Q: The target is a lipocalin-like protein from Sphingobacterium: MITQLQKQYGGTWIDRKTTRCLQITFDNDQFVTIIDWTRKYQSREHGDVYKAYIKKDTLVMPEDKDHHAPYSEITIENNKLIYRTKSTGIQKISIWDKQVFSRK

The starting nanobody, numbered sequentially along its chain, is: EVQLVESGGGLVQPGGSLRLSCAASGRTYRILEIGWFRQAPGQEREFVALIRWSDGGTDYSDSAKGRFTISRDNAKNTVYLQMNSLKPEDTGVYFCAASDILKSGVLYWGQGTQVTVSS

Structure prediction before any mutation:
Amino acid sequence: MITQLQKQYGGTWIDRKTTRCLQITFDNDQFVTIIDWTRKYQSREHGDVYKAYIKKDTLVMPEDKDHHAPYSEITIENNKLIYRTKSTGIQKISIWDKQVFSRK
Amino acid sequence: EVQLVESGGGLVQPGGSLRLSCAASGRTYRILEIGWFRQAPGQEREFVALIRWSDGGTDYSDSAKGRFTISRDNAKNTVYLQMNSLKPEDTGVYFCAASDILKSGVLYWGQGTQVTVSS
């Protein structure tokens, strides 16, 4: 039943510290579309658009080395959206980054 | 994309101090880590210090510990390297580097600023 996940994840989220925004729209029971922009620097129309897989209660973006896309996961915890990304630091070591978003 | 511009290099006597600046512009919200490398003539670039954008955590090379301090001014998107007790072996071109949260394995580099420690 996709409706509960749609209520939990769907819509627009903001990290007010950075003004990064995520708009999450459910395409089907396997994927969501995410529009990702930083309001201080760009409009939504110029944001990044990508898909995430629905894996149980988690949205997952698999690593894609050909496009330099890191592995990422998105969850809901205490009515906050938690975006975790496994990226590479300046010493070429993998580092988990966590960013917290609130509903807009 | 992130652009980095270094400044603050110069000539200093042994035991002296310099403060380097790295001004970041562009998609600075993408920065995961930002820091400094240095390169002496004929040598490979070596890590000096870093600061993690999200939480301010720092790390230093063995040669920098106790003498150098990395810090940032979030309002100006600027990172500083305070270098104290400078030695001739600290001479080299100092480069600012930043990594991108959303582009794994991609580093942005500044053009470098020369630091010369000599009598």
């Amino acid at each position: 039943m996709i409706t509960q996940l749609q209520k939990q994840y769907g819509g627009t989220w903001i990290d007010r510290k950075t003004t990064r925004c995520l708009q999450i729209t459910f395409d089907n029971d396997q994927f969501v579309t995410i529009i990702d922009w930083t309001r201080k620097y760009q409009s939504r129309e110029h944001g990044d658009v990508y898909k995430a897989y629905i894996k149980k209660d988690t949205l997952v973006m698999p690593e894609d080395k050909d496009h330099h896309a890191p592995y990422s996961e998105i969850t809901i915890e205490n009515n906050k959206l938690i975006y975790r990304t496994k990226s590479t630091g300046i010493q070429k070591i993998s580092i988990w980054d966590k960013q917290v978003f609130s509903r807009k | 994309e992130v652009q980095l511009v270094e400044s603050g290099g110069g000539l200093v006597q042994p035991g002296g101090s310099l403060r380097l600046s790295c001004a970041a512009s562009g998609r600075t919200y993408r920065i995961l880590e930002i820091g400094w490398f240095r390169q002496a003539p004929g040598q490979e670039r070596e890590f000096v210090a870093l600061i993690r954008w999200s939480d301010g955590g720092t790390d230093y090379s063995d040669s920098a510990k106790g003498r150098f301090t990395i810090s940032r001014d979030n309002a100006k998107n600027t990172v500083y390297l305070q270098m104290n007790s400078l030695k001739p072996e600290d001479t080299g071109v100092y480069f600012c580097a930043a990594s991108d949260i959303l582009k794994s394995g991609v580093l942005y580099w500044g053009q470098g600023t020369q630091v010369t420690v000599s009598s």

Every structure and binding effect here is computed, and none is measured.

With leucine in place of Lys103, in the binder's CDR3, is the complex predicted to be more or less stable?

A: About equally stable. Lysine only grazes target His68 and Pro70. Leucine rests against His68, apparently to little benefit, so the starting design remains the incumbent.

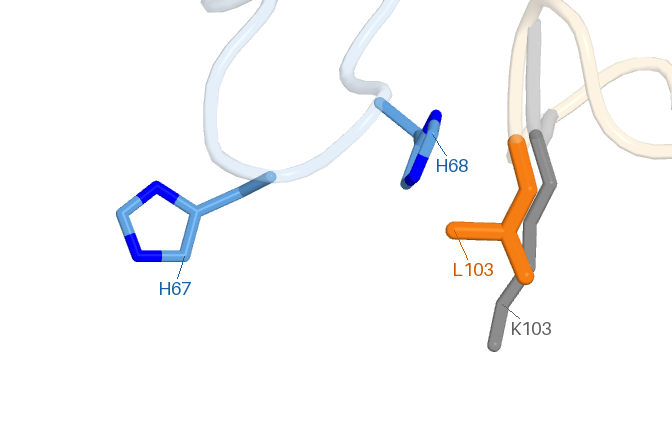
Leucine in place of Lys103 near target His67 and His68, with the old side chain gray, the new orange and the target's residues blue. These views use one predicted model apiece and draw its polar contacts as dashes; the text counts only contacts that most of the models share.

Q: If leucine in place of Ser104, also in CDR3, is the only difference, does predicted binding stay the same?

A: No, it increases. Leucine gives up serine's hydrogen bond to target Thr88 but keeps the backbone bonds to His68, and it lies against Glu63, His68, Pro70 and Ser87. Covering more surface probably repays the lost bond. Leu104 joins the incumbent.

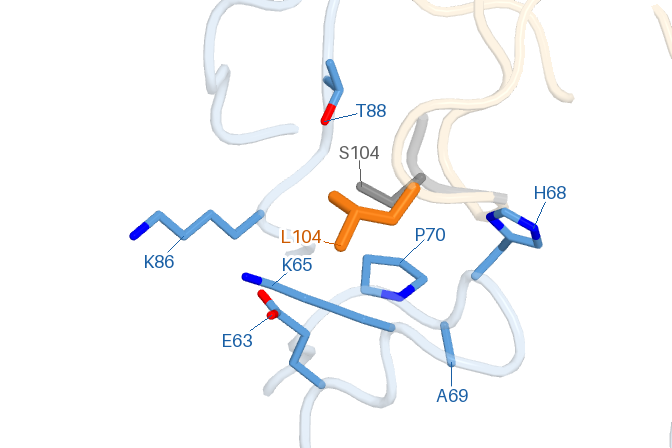
Leucine in place of Ser104, with target Glu63, His68, Pro70 and Thr88.

Q: Summarise the predicted effect of asparagine in place of Gly26, in CDR1, with glutamine in place of Leu104.

A: Reduced binding. Asn26 merely brushes target Tyr41. Gln104 hydrogen-bonds to target Thr88 but loses leucine's packing on Glu63, His68 and Ser87, and binder Ser99 loses its bond to Thr88. Either edit could be responsible, and neither is kept.

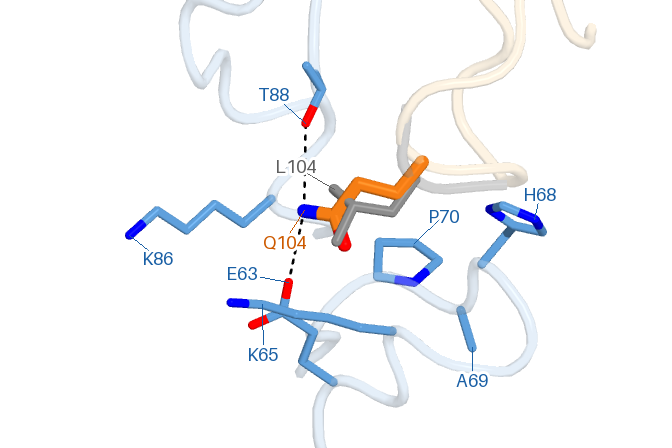
Glutamine in place of Leu104, with target Glu63, His68, Pro70 and Thr88.

Q: With arginine in place of Ser99 and alanine in place of Ile101, both in CDR3, does the design retain less predicted affinity than the incumbent?

A: Yes, far less, and it has no reliable pose. In the incumbent, Ser99 bonds to the backbone of target Thr88 beside Gly89 and Ile90, while Ile101 sits on target Thr85 and Asp97. Arginine may be too bulky, or alanine too small.

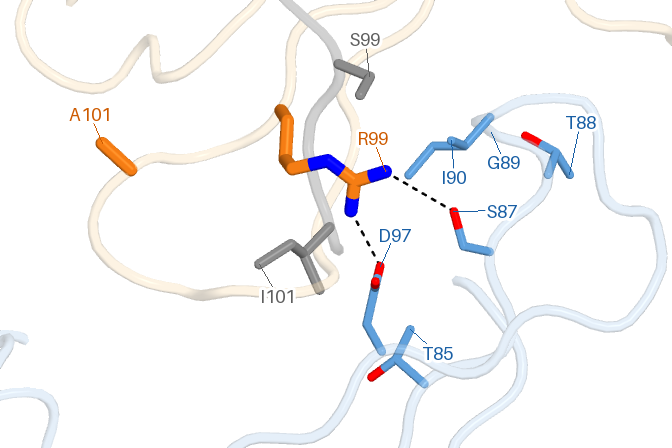
Arginine in place of Ser99 and alanine in place of Ile101, with target Thr85, Thr88, Ile90 and Asp97.

Q: Does proline in place of Leu104 make the modelled complex more or less stable?

A: Far less stable. Proline still meets target Pro70 and Ser87, but the Glu63 contact and both backbone bonds to His68 disappear. Proline has no amide hydrogen and restricts the backbone, which probably prevents that pairing. Leucine stays.

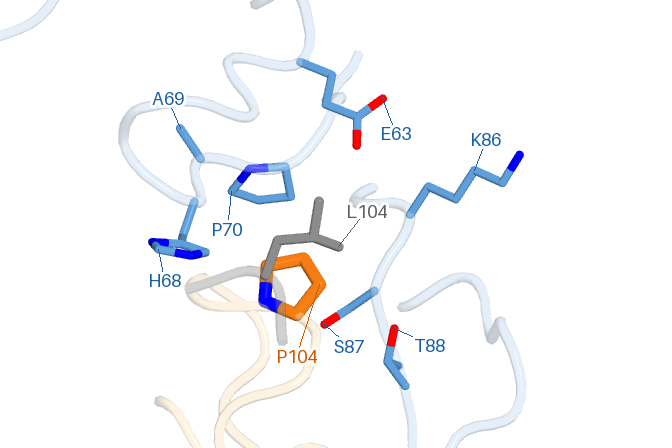
Proline in place of Leu104, with target His68, Pro70 and Ser87.

Q: With only isoleucine in place of Ser99, is predicted binding unchanged?

A: No, it falls sharply, and the binder cannot be placed with confidence. Isoleucine has no hydroxyl to offer the backbone of target Thr88, and its branched bulk may crowd Gly89 and Ile90. Serine stays.

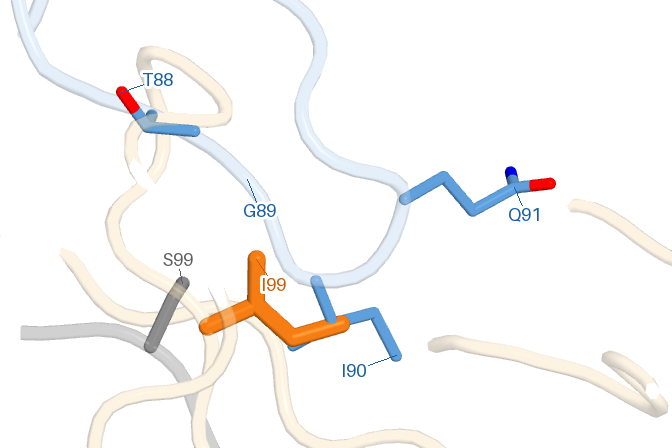
Isoleucine in place of Ser99, laid onto the earlier design's pose, with target Thr88, Gly89 and Ile90.

Q: What is the predicted consequence of phenylalanine in place of Ala97 and leucine in place of Ile101, both in CDR3?

A: Enhanced binding. Phe97 presses on target Ile90, which alanine hardly reaches. Leu101 keeps isoleucine's contacts with target Thr85, Ser87 and Asp97. CDR1 also rearranges, bringing binder Arg27 against target Thr38 and Tyr41. The credit cannot be divided, and both edits carry forward.

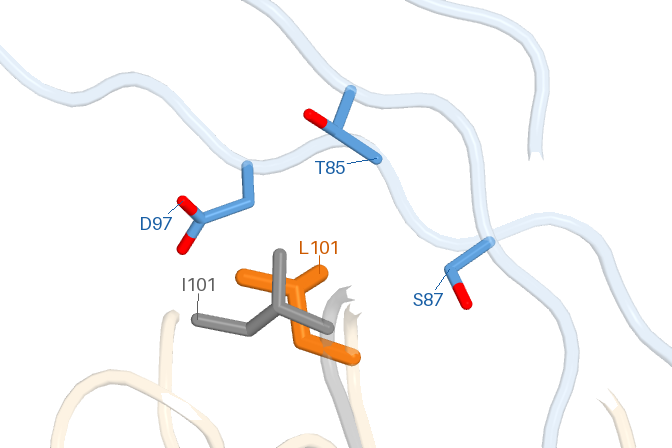
Leucine in place of Ile101, with target Thr85, Ser87 and Asp97.

Q: With asparagine in place of Tyr29, in CDR1, and alanine in place of Phe97, is predicted affinity below the incumbent's?

A: No, it is higher, and the pose shifts. Tyrosine lies on target Thr18, Arg20 and Thr38, bonding to Thr38. Asparagine nestles against Arg20, Asp36 and Trp37 and hydrogen-bonds to Asp36, Thr38, Gln42 and Asp48. Binder Arg27 moves to form a salt bridge with target Asp48 and bond to the His46 and Gly47 backbone.

A small amide that both donates and accepts hydrogen bonds plausibly suits this polar patch, though the edits are not separated. Ala97 gives up most of the Ile90 contact, and both edits enter the incumbent.

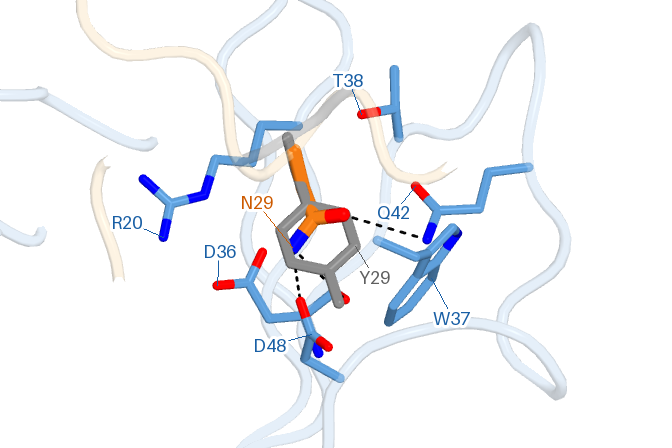
Asparagine in place of Tyr29, the old binder laid onto the new pose, with target Arg20, Asp36, Gln42 and Asp48.

Q: Is the complex expected to be more or less stable with phenylalanine in place of Leu101?

A: Less stable. The ring reaches target Arg20 and Tyr83 and stays on Thr85, but leaves Asp97. The hydrogen bonds from binder residues 99 to 101 to target Ser87 and Thr88 are lost, suggesting that the ring displaces the loop. Leucine stays.

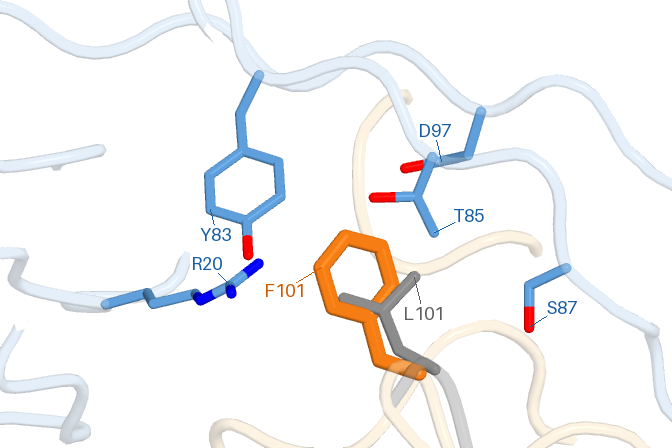
Phenylalanine in place of Leu101, with target Arg20, Tyr83, Thr85 and Ser87.

Q: Does predicted binding hold steady with tyrosine in place of Asn29 and arginine in place of Lys103?

A: No, it decreases. Tyrosine lies on target Thr38 and Tyr41 and bonds to Gln42, but the rest of asparagine's network goes, along with binder Arg27's bonds. Arg103, like lysine, only skims the target, so position 29 is the likelier cause. The incumbent stands.

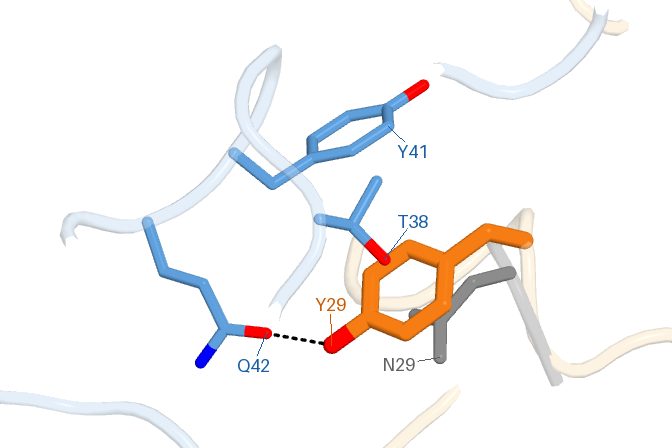
Tyrosine in place of Asn29, the old binder laid onto the new pose, with target Thr38, Tyr41 and Gln42.

Q: Summarise the modelled effect of valine in place of Arg30, in CDR1, with threonine in place of Leu101.

A: Greatly reduced binding. Valine makes no lasting contact, and both Arg30 and Arg27 of the binder lose their salt bridges to target Asp48. Thr101 keeps target Ser87 and Asp97 but loses Thr85. Lost charge pairing may matter most, though both edits could contribute. Neither is kept.

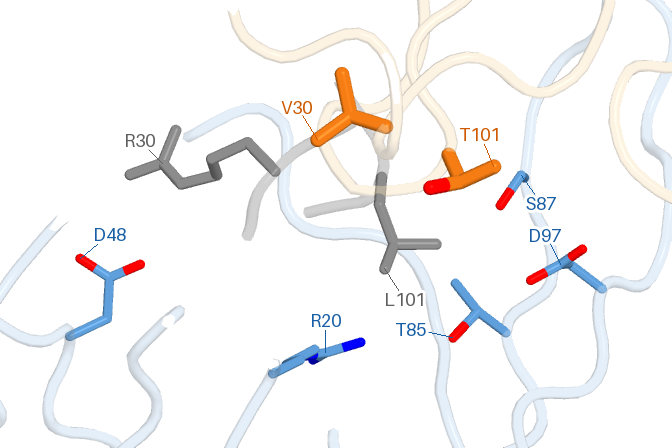
Valine in place of Arg30 and threonine in place of Leu101, with target Asp48, Thr85 and Asp97.

Q: With isoleucine in place of Arg27, in CDR1, and threonine in place of Asp59, in CDR2, does the design retain less predicted affinity?

A: Yes, it retains less. Isoleucine cannot reproduce arginine's bonds to target His46, Gly47 and Asp48, and only grazes Thr38, Tyr41 and Gln42. Position 59 loses just a faint contact with target Gln91, so losing arginine probably matters more. The incumbent stands.

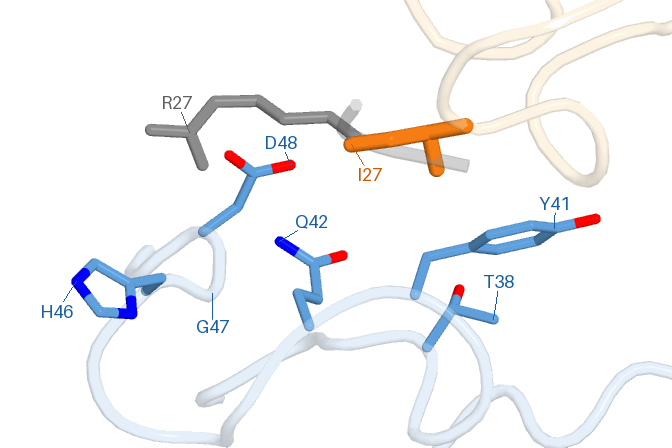
Isoleucine in place of Arg27, with target Tyr41, His46, Gly47 and Asp48.

Q: Do isoleucine in place of Leu101 and serine in place of Leu104 make the predicted complex more or less stable?

A: About equally stable. Ile101 keeps target Thr85 and Asp97 but loses the Ser87 bond. Ser104 trades leucine's packing for bonds to target Thr88, while still pairing with His68. The contacts do not explain why undoing these earlier edits costs so little. Both leucines stay.

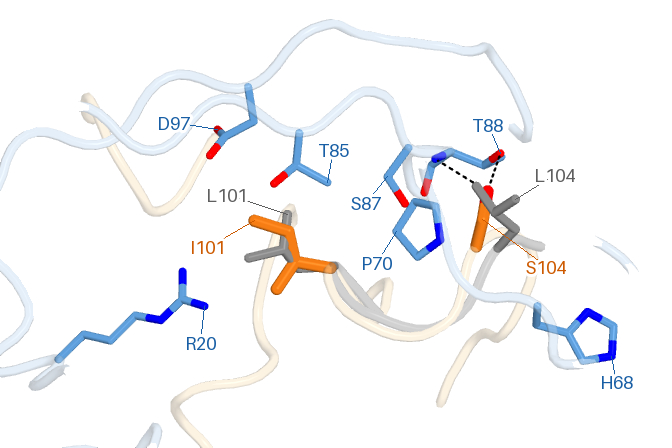
Isoleucine in place of Leu101 and serine in place of Leu104, with target His68, Thr85, Thr88 and Asp97.

Q: If lysine in place of Leu104 is the sole edit, does predicted binding remain the same?

A: Yes, roughly. Lysine keeps the backbone bond to target His68 and the Ser87 contact. A new salt bridge with Glu63 may offset the packing it loses around Pro70. The incumbent is unchanged.

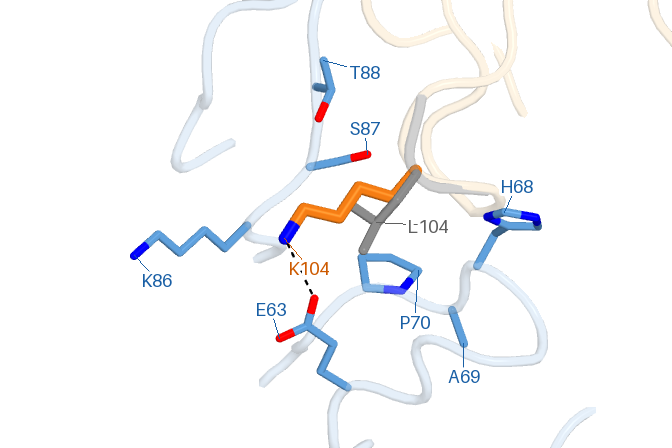
Lysine in place of Leu104, with target Glu63, His68, Pro70 and Ser87.

Q: What is the predicted result of aspartate in place of Arg52, in CDR2, with asparagine in place of Leu104?

A: Much weaker binding, with no dependable pose. In the incumbent, Arg52 lies on target Ile95 and forms a salt bridge with Asp97, which aspartate would probably repel. Asparagine may also forfeit leucine's packing, so the cause is unresolved. Neither edit is kept.

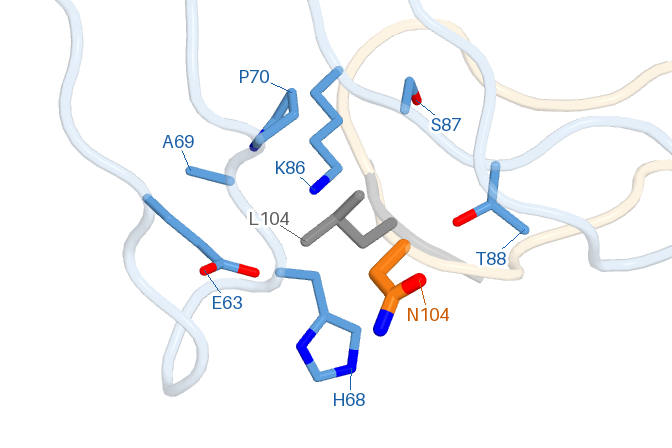
Asparagine in place of Leu104, laid onto the earlier design's pose, with target Glu63, His68 and Pro70.

Q: With methionine in place of Leu32, in CDR1, and phenylalanine in place of Leu101, is predicted affinity lower than the incumbent's?

A: Yes, it is lower. Methionine adds target Thr88 and Ile95 to leucine's contacts with Ser87 and Asp97. Phe101 again reaches target Arg20 and Tyr83 while CDR3 loses hydrogen bonds to Ser87 and Thr88. Phenylalanine is unfavorable alone, and methionine does not rescue it.

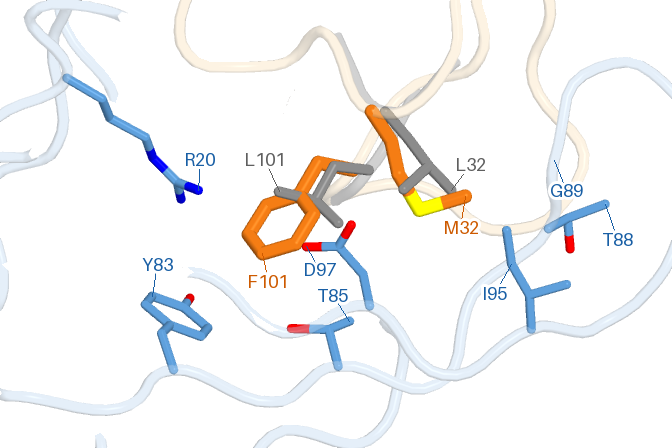
Methionine in place of Leu32 and phenylalanine in place of Leu101, with target Arg20, Tyr83, Thr88 and Ile95.

Q: Which design is best overall?

A: The one with asparagine in place of Tyr29, leucine in place of Ile101 and leucine in place of Ser104. Its interface is modelled confidently, and it is predicted to bind far better than the start: EVQLVESGGGLVQPGGSLRLSCAASGRTNRILEIGWFRQAPGQEREFVALIRWSDGGTDYSDSAKGRFTISRDNAKNTVYLQMNSLKPEDTGVYFCAASDLLKLGVLYWGQGTQVTVSS

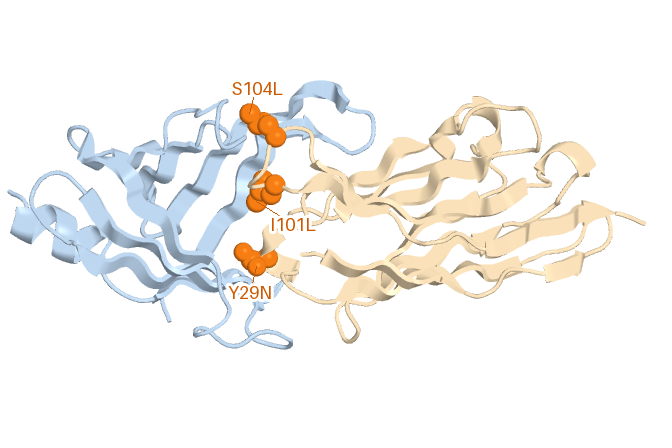
The whole final complex, target pale blue and binder pale orange, with side chains that differ from the start as orange spheres.

Q: What does this target want from a binder?

A: In CDR1, the predictions favor a small amide at 29 for the polar patch around target Asp36, and arginines at 27 and 30 facing target Asp48. Binder Arg52 similarly pairs with target Asp97, while binder Phe37, Leu50 and Leu107 cover target Ile90.

In CDR3, they favor serine at 99 and a medium aliphatic residue at 101, keeping the loop against target Ser87 and Thr88. Position 104 needs a backbone able to pair with target His68. Leucine suits it, lysine does about as well, and so does serine when combined with Ile101. Position 103 seems to contribute little.

The predictions disfavor bulk at 99, phenylalanine at 101 and proline at 104. Replacing the arginines that face the target's aspartates also looks costly, although each replacement comes paired with another edit.